Researcher: The target is methylglyoxal synthase from Rhizobium etli: MAGSKCLALIAHDQKKDDMAAFARANQELLSRWKIVATGTTGGRVLDAAPDLDVTRLKSGPLGGDQQIGALISTGEVDALIFFVDPLTPMPHDVDVKALMRLAIVYDIPMALNHATAIKLLPTLEA

The starting design is a 73-residue minibinder: HFPPAIYRQLMIDQADEFFNAFKERFPGDVSDEIVREFRRHREGMARSGSLREFNRALYAFMDWYFRLVARFQ

The predicted pose of the binder on its target:
Amino acid sequence: MAGSKCLALIAHDQKKDDMAAFARANQELLSRWKIVATGTTGGRVLDAAPDLDVTRLKSGPLGGDQQIGALISTGEVDALIFFVDPLTPMPHDVDVKALMRLAIVYDIPMALNHATAIKLLPTLEA
Amino acid sequence: HFPPAIYRQLMIDQADEFFNAFKERFPGDVSDEIVREFRRHREGMARSGSLREFNRALYAFMDWYFRLVARFQ
């Protein structure tokens, strides 16, 4: 089997504090992953958990979500955690439906909120 | 790689959480019709017989959900 698994982390603006808290609380599990994250989300994750292996992509407005989509489509992302603001259906920064469709098409597990991510992450050890 | 039955339940629970957020934000707009629509989507995810059917139901729910929220923005 190939080396380290890759986890994509994204959060809408209103959920970036939640993502930072998630990263801090789960940094032992997350330390087993290579992480790709959109630029601002990645910065918040590193601020909360500096020892994680995070590659910061572009910010959402600059196409970071398209970069994650490309990595999903080439088989380079093994799981997606995308903290979605459930009350903002047309955000300026990241297109939920596009990434969700790719995760489904390429059969990668996804979590779209903090409560789900807490339960999903421990199941992904393989 | 991950257990499909566990993932299905996580996605159903997640759908409940999204709909709860809608009901909390727009309590006066939660009609009987909207509740019935949510229950249909939830049932579709719970009763799907294959991964393909489950993924179709999951996507249909999310599309319905974001369209619902958009109506009240």

Where does it sit?

Modeller: Its first and third helices cover a largely hydrophobic target surface, including Pro86, Met100, Ile104, Leu112 and Leu120. Every structure and outcome here is a computed prediction, unconfirmed by experiment.

Researcher: Each mutant builds on the best design so far. Which binds more tightly, L58E or the start?

Modeller: L58E is predicted to, and it is kept. This third-helix position trades target Met110 for Met100 and Leu112, while binder Asp13 gains a salt bridge to target Lys119. The contacts don't explain why glutamate suits such nonpolar neighbours.

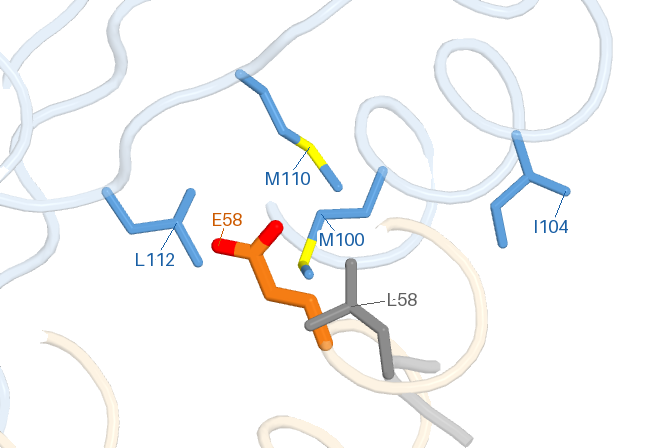
L58E, with the old side chain gray, the new orange, and target Met100, Ile104, Met110 and Leu112 blue. Throughout, dashed lines are the polar contacts of just the one model drawn; the discussion ignores those that don't recur across predictions.

Researcher: What is the net effect of L51I?

Modeller: A predicted loss in binding. Leucine rests against target Asp107, Ile108 and Pro109, whereas isoleucine finds no lasting contact here. Neighbouring binder Arg52 also loses hydrogen bonds.

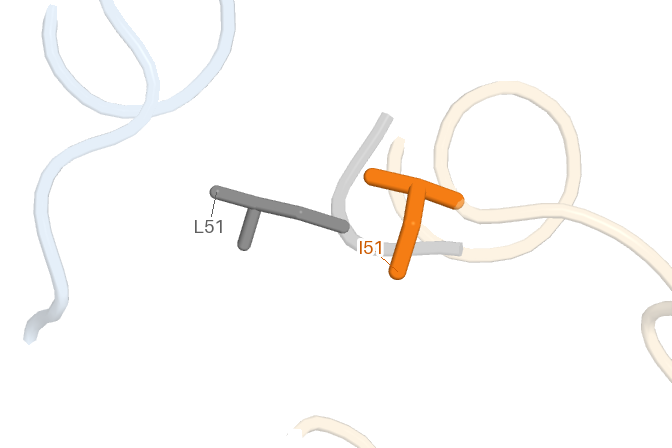
L51I, with the old binder overlaid on the new pose.

Researcher: How does Y7V affect the bound state?

Modeller: It is predicted to destabilise it. The first-helix tyrosine lies against target Pro109 and Leu120, which valine seems too short to reach.

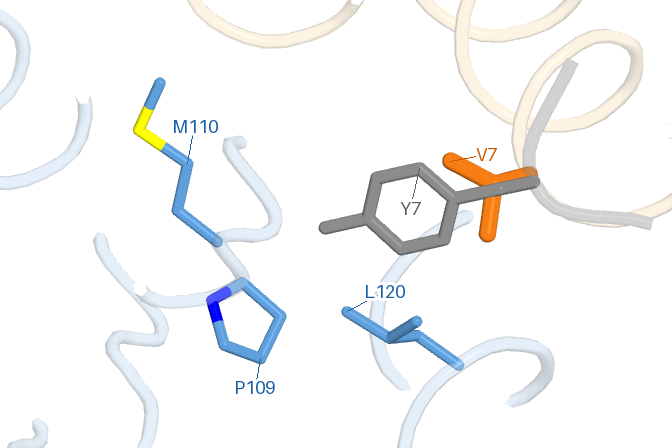
Y7V beside target Pro109, Met110 and Leu120.

Researcher: True or false: A21V, R25M, N55F and E58I together strengthen binding.

Modeller: False; predicted binding is far weaker. Binder Asn55 hydrogen-bonds to the target backbone at Ala103 and Ile108, which phenylalanine's ring cannot do. That may contribute, though binder position 58 also loses target Leu112.

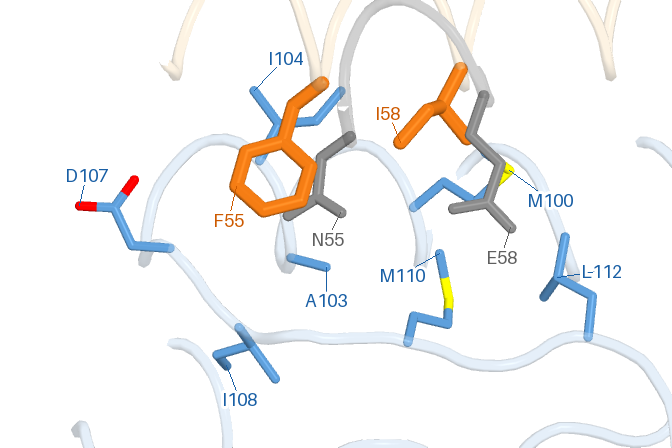
N55F and E58I near target Met100, Ala103, Ile108 and Leu112.

Researcher: Does combining R39E, G44A, S50N and E58L favour or disfavour binding?

Modeller: Neither, as modelled, so none is kept. The first three make no stable target contact. Leucine retains target Met100 and Leu112 and adds Met110, suggesting that position 58 needs no charge.

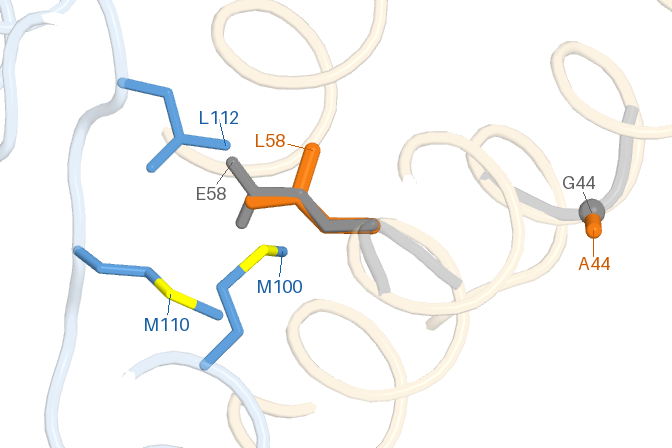
E58L and G44A, with target Met100, Met110 and Leu112.

Researcher: Which binds more tightly, the H41F, E58F, Y59D mutant or the best design so far?

Modeller: The latter, by a large predicted margin. Binder Asp59 forms salt bridges with target Lys97 and Arg101 but gives up tyrosine's contact with Met100 and Ile104, plausibly a poor trade. Binder Phe58 keeps the same partners, and position 41 stays off the interface.

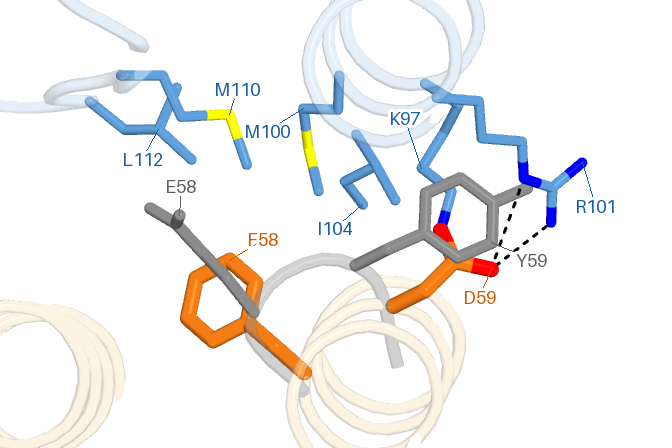
Y59D and E58F near target Lys97, Met100, Arg101 and Ile104.

Researcher: What is the net effect of E17H, N55L and Y59W?

Modeller: A large predicted loss in binding. Histidine drops the hydrogen bond to target Asn113, and leucine those to the target backbone. Tryptophan keeps tyrosine's neighbours, so the missing bonds are likelier causes, though none is isolated.

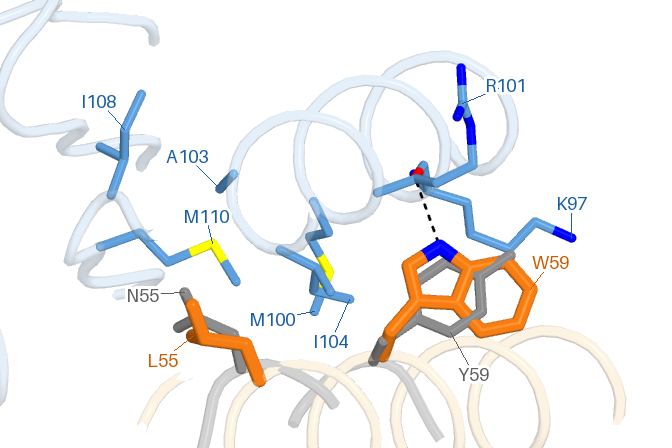
Y59W and N55L near target Lys97, Ala103, Ile104 and Ile108.

Researcher: How do F2V, E17D, A21V and L51I affect the bound state?

Modeller: They are predicted to stabilise it, and all carry forward. Binder Val2 reaches target Pro109 and Leu120, where phenylalanine had no firm hold. Binder Val21 adds target Leu87 to Pro86, and aspartate preserves the bond to target Asn113. L51I is unfavourable alone, so the others may be compensating.

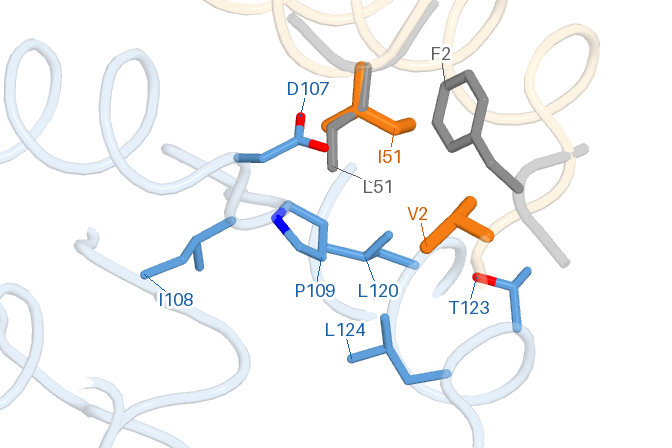
L51I and F2V near target Asp107, Pro109 and Leu120.

Researcher: True or false: Y7L, V21Y and R52Y together strengthen binding.

Modeller: False; it is predicted to weaken. Each removes something: Y7L the hydrogen bond to target Met110's backbone and contact with Pro109, V21Y the contact with target Leu87, and R52Y the bonds to the target backbone at Ile104 and Val105.

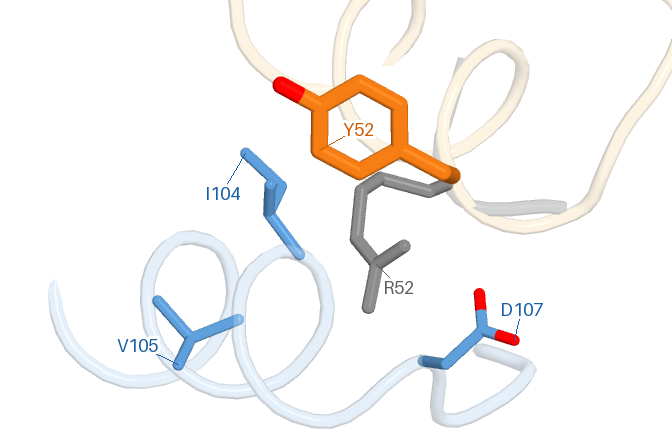
R52Y beside target Ile104, Val105 and Asp107.

Researcher: Do V2F, Q14L and Y59D favour or disfavour binding?

Modeller: They strongly disfavour it in the prediction, and the binder shifts position. Leucine cannot replace glutamine's hydrogen bonds to target Thr116 and the Leu112 backbone. Binder positions 2 and 59 also lose nonpolar contacts, so the blame may be shared.

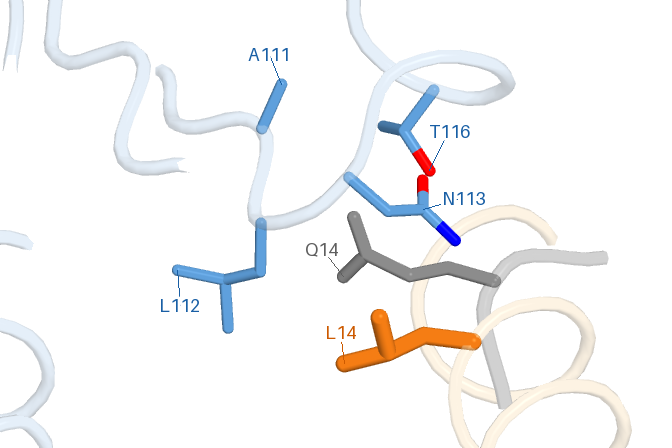
Q14L beside target Leu112, Asn113 and Thr116.

Researcher: Which binds more tightly, the H1S, I6T, S50T mutant or the best design so far?

Modeller: They are predicted to be about equal, so the design stays unchanged. Before and after, binder positions 1 and 6 only graze the target around Thr123, and loop position 50 has no lasting contact.

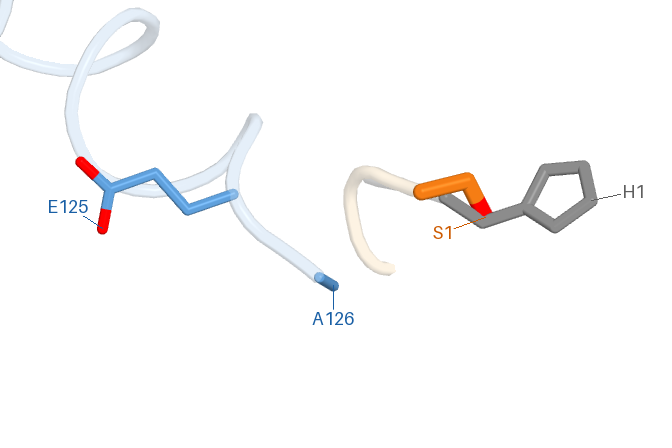
H1S near target Glu125 and Ala126.

Researcher: What is the net effect of M45I, S50T and E58M?

Modeller: A slight predicted gain in binding, and all are kept. Binder Met58 touches target Met100 and Met110, as glutamate does in this background, and may better match their hydrophobic character. The other substitutions lie off the interface, but indirect effects remain possible.

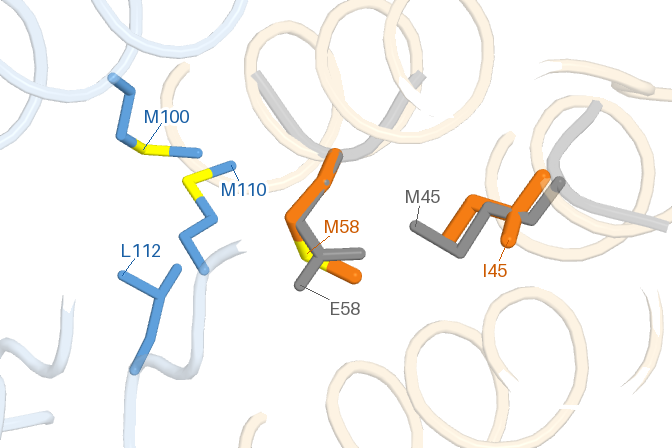
E58M and M45I, with target Met100, Met110 and Leu112.

Researcher: How does Y59L affect the bound state?

Modeller: Its predicted stability is essentially unaltered, so tyrosine stays. Leucine covers the same target residues, Lys97, Met100, Arg101 and Ile104, suggesting that hydrophobic bulk matters more than the ring.

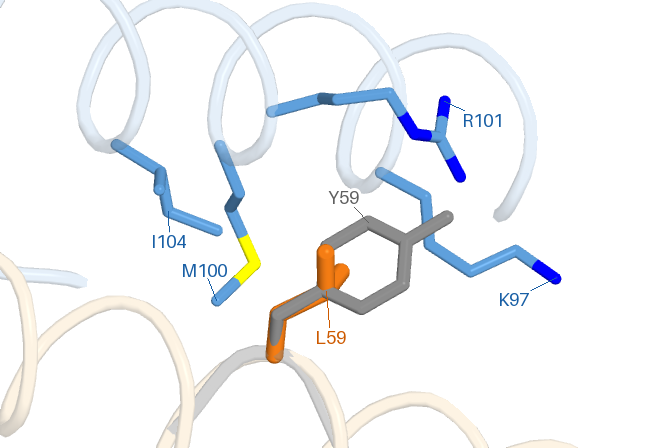
Y59L beside target Lys97, Met100, Arg101 and Ile104.

Researcher: True or false: H1S, E43Q, F66L and R67E together strengthen binding.

Modeller: False; predicted binding hardly changes, and none is kept. Binder Phe66 nestles against target Val84, Pro89, Asp93 and Val96, while leucine merely brushes Val96 and Lys97. The other positions scarcely meet the target, and the contacts don't clearly explain this tolerance.

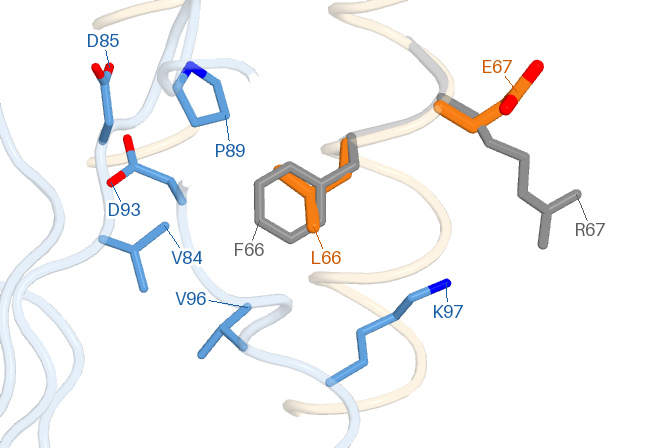
F66L and R67E, with target Val84, Pro89, Val96 and Lys97.

Researcher: Do V21M, N55H and V69F favour or disfavour binding?

Modeller: They are predicted to disfavour it heavily. Histidine keeps the backbone hydrogen bond to target Ala103 but loses that to Ile108. Methionine loses target Leu87, and phenylalanine exchanges target Pro89 for Pro86. All three are larger, so crowding is possible.

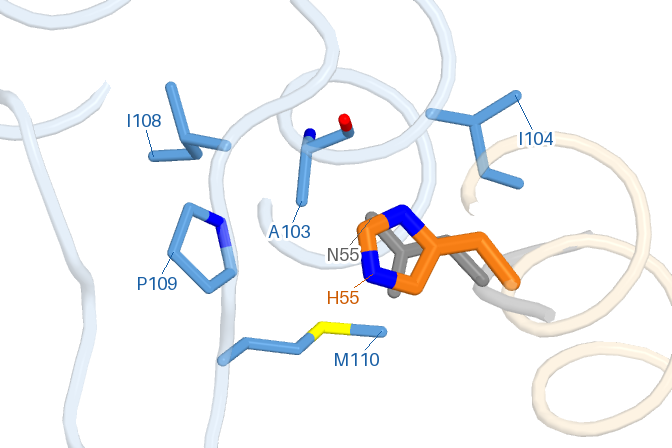
N55H beside target Ala103, Ile104, Ile108 and Met110.

Researcher: Which design is best overall?

Modeller: The one carrying F2V, E17D, A21V, M45I, S50T, L51I and L58M, predicted to bind far better than the start: HVPPAIYRQLMIDQADDFFNVFKERFPGDVSDEIVREFRRHREGIARSGTIREFNRAMYAFMDWYFRLVARFQ

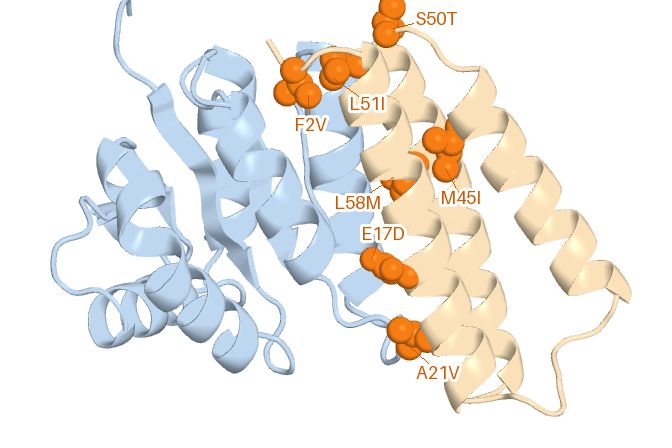
The final complex, with the target pale blue, the binder pale orange, and side chains differing from the start as orange spheres.

Researcher: What does this target want from a binder?

Modeller: The predictions favour hydrophobic coverage combined with hydrogen bonds to the target's exposed backbone. On the binder's first helix, that means tyrosine at 7 against target Pro109 and Leu120, glutamine at 14 bonding to target Leu112 and Thr116, and an acidic residue at 17 for target Asn113. Compact valines appear to suit binder positions 2 and 21.

On the third helix, they favour Arg52 and Asn55 for backbone bonds, a flexible side chain such as methionine at 58, and tyrosine or leucine at 59 over target Met100 and Ile104.

They argue against shortening binder Tyr7 and, on evidence from combined substitutions only, against replacing Gln14 or Asn55 or putting aspartate at 59, even when it gains salt bridges.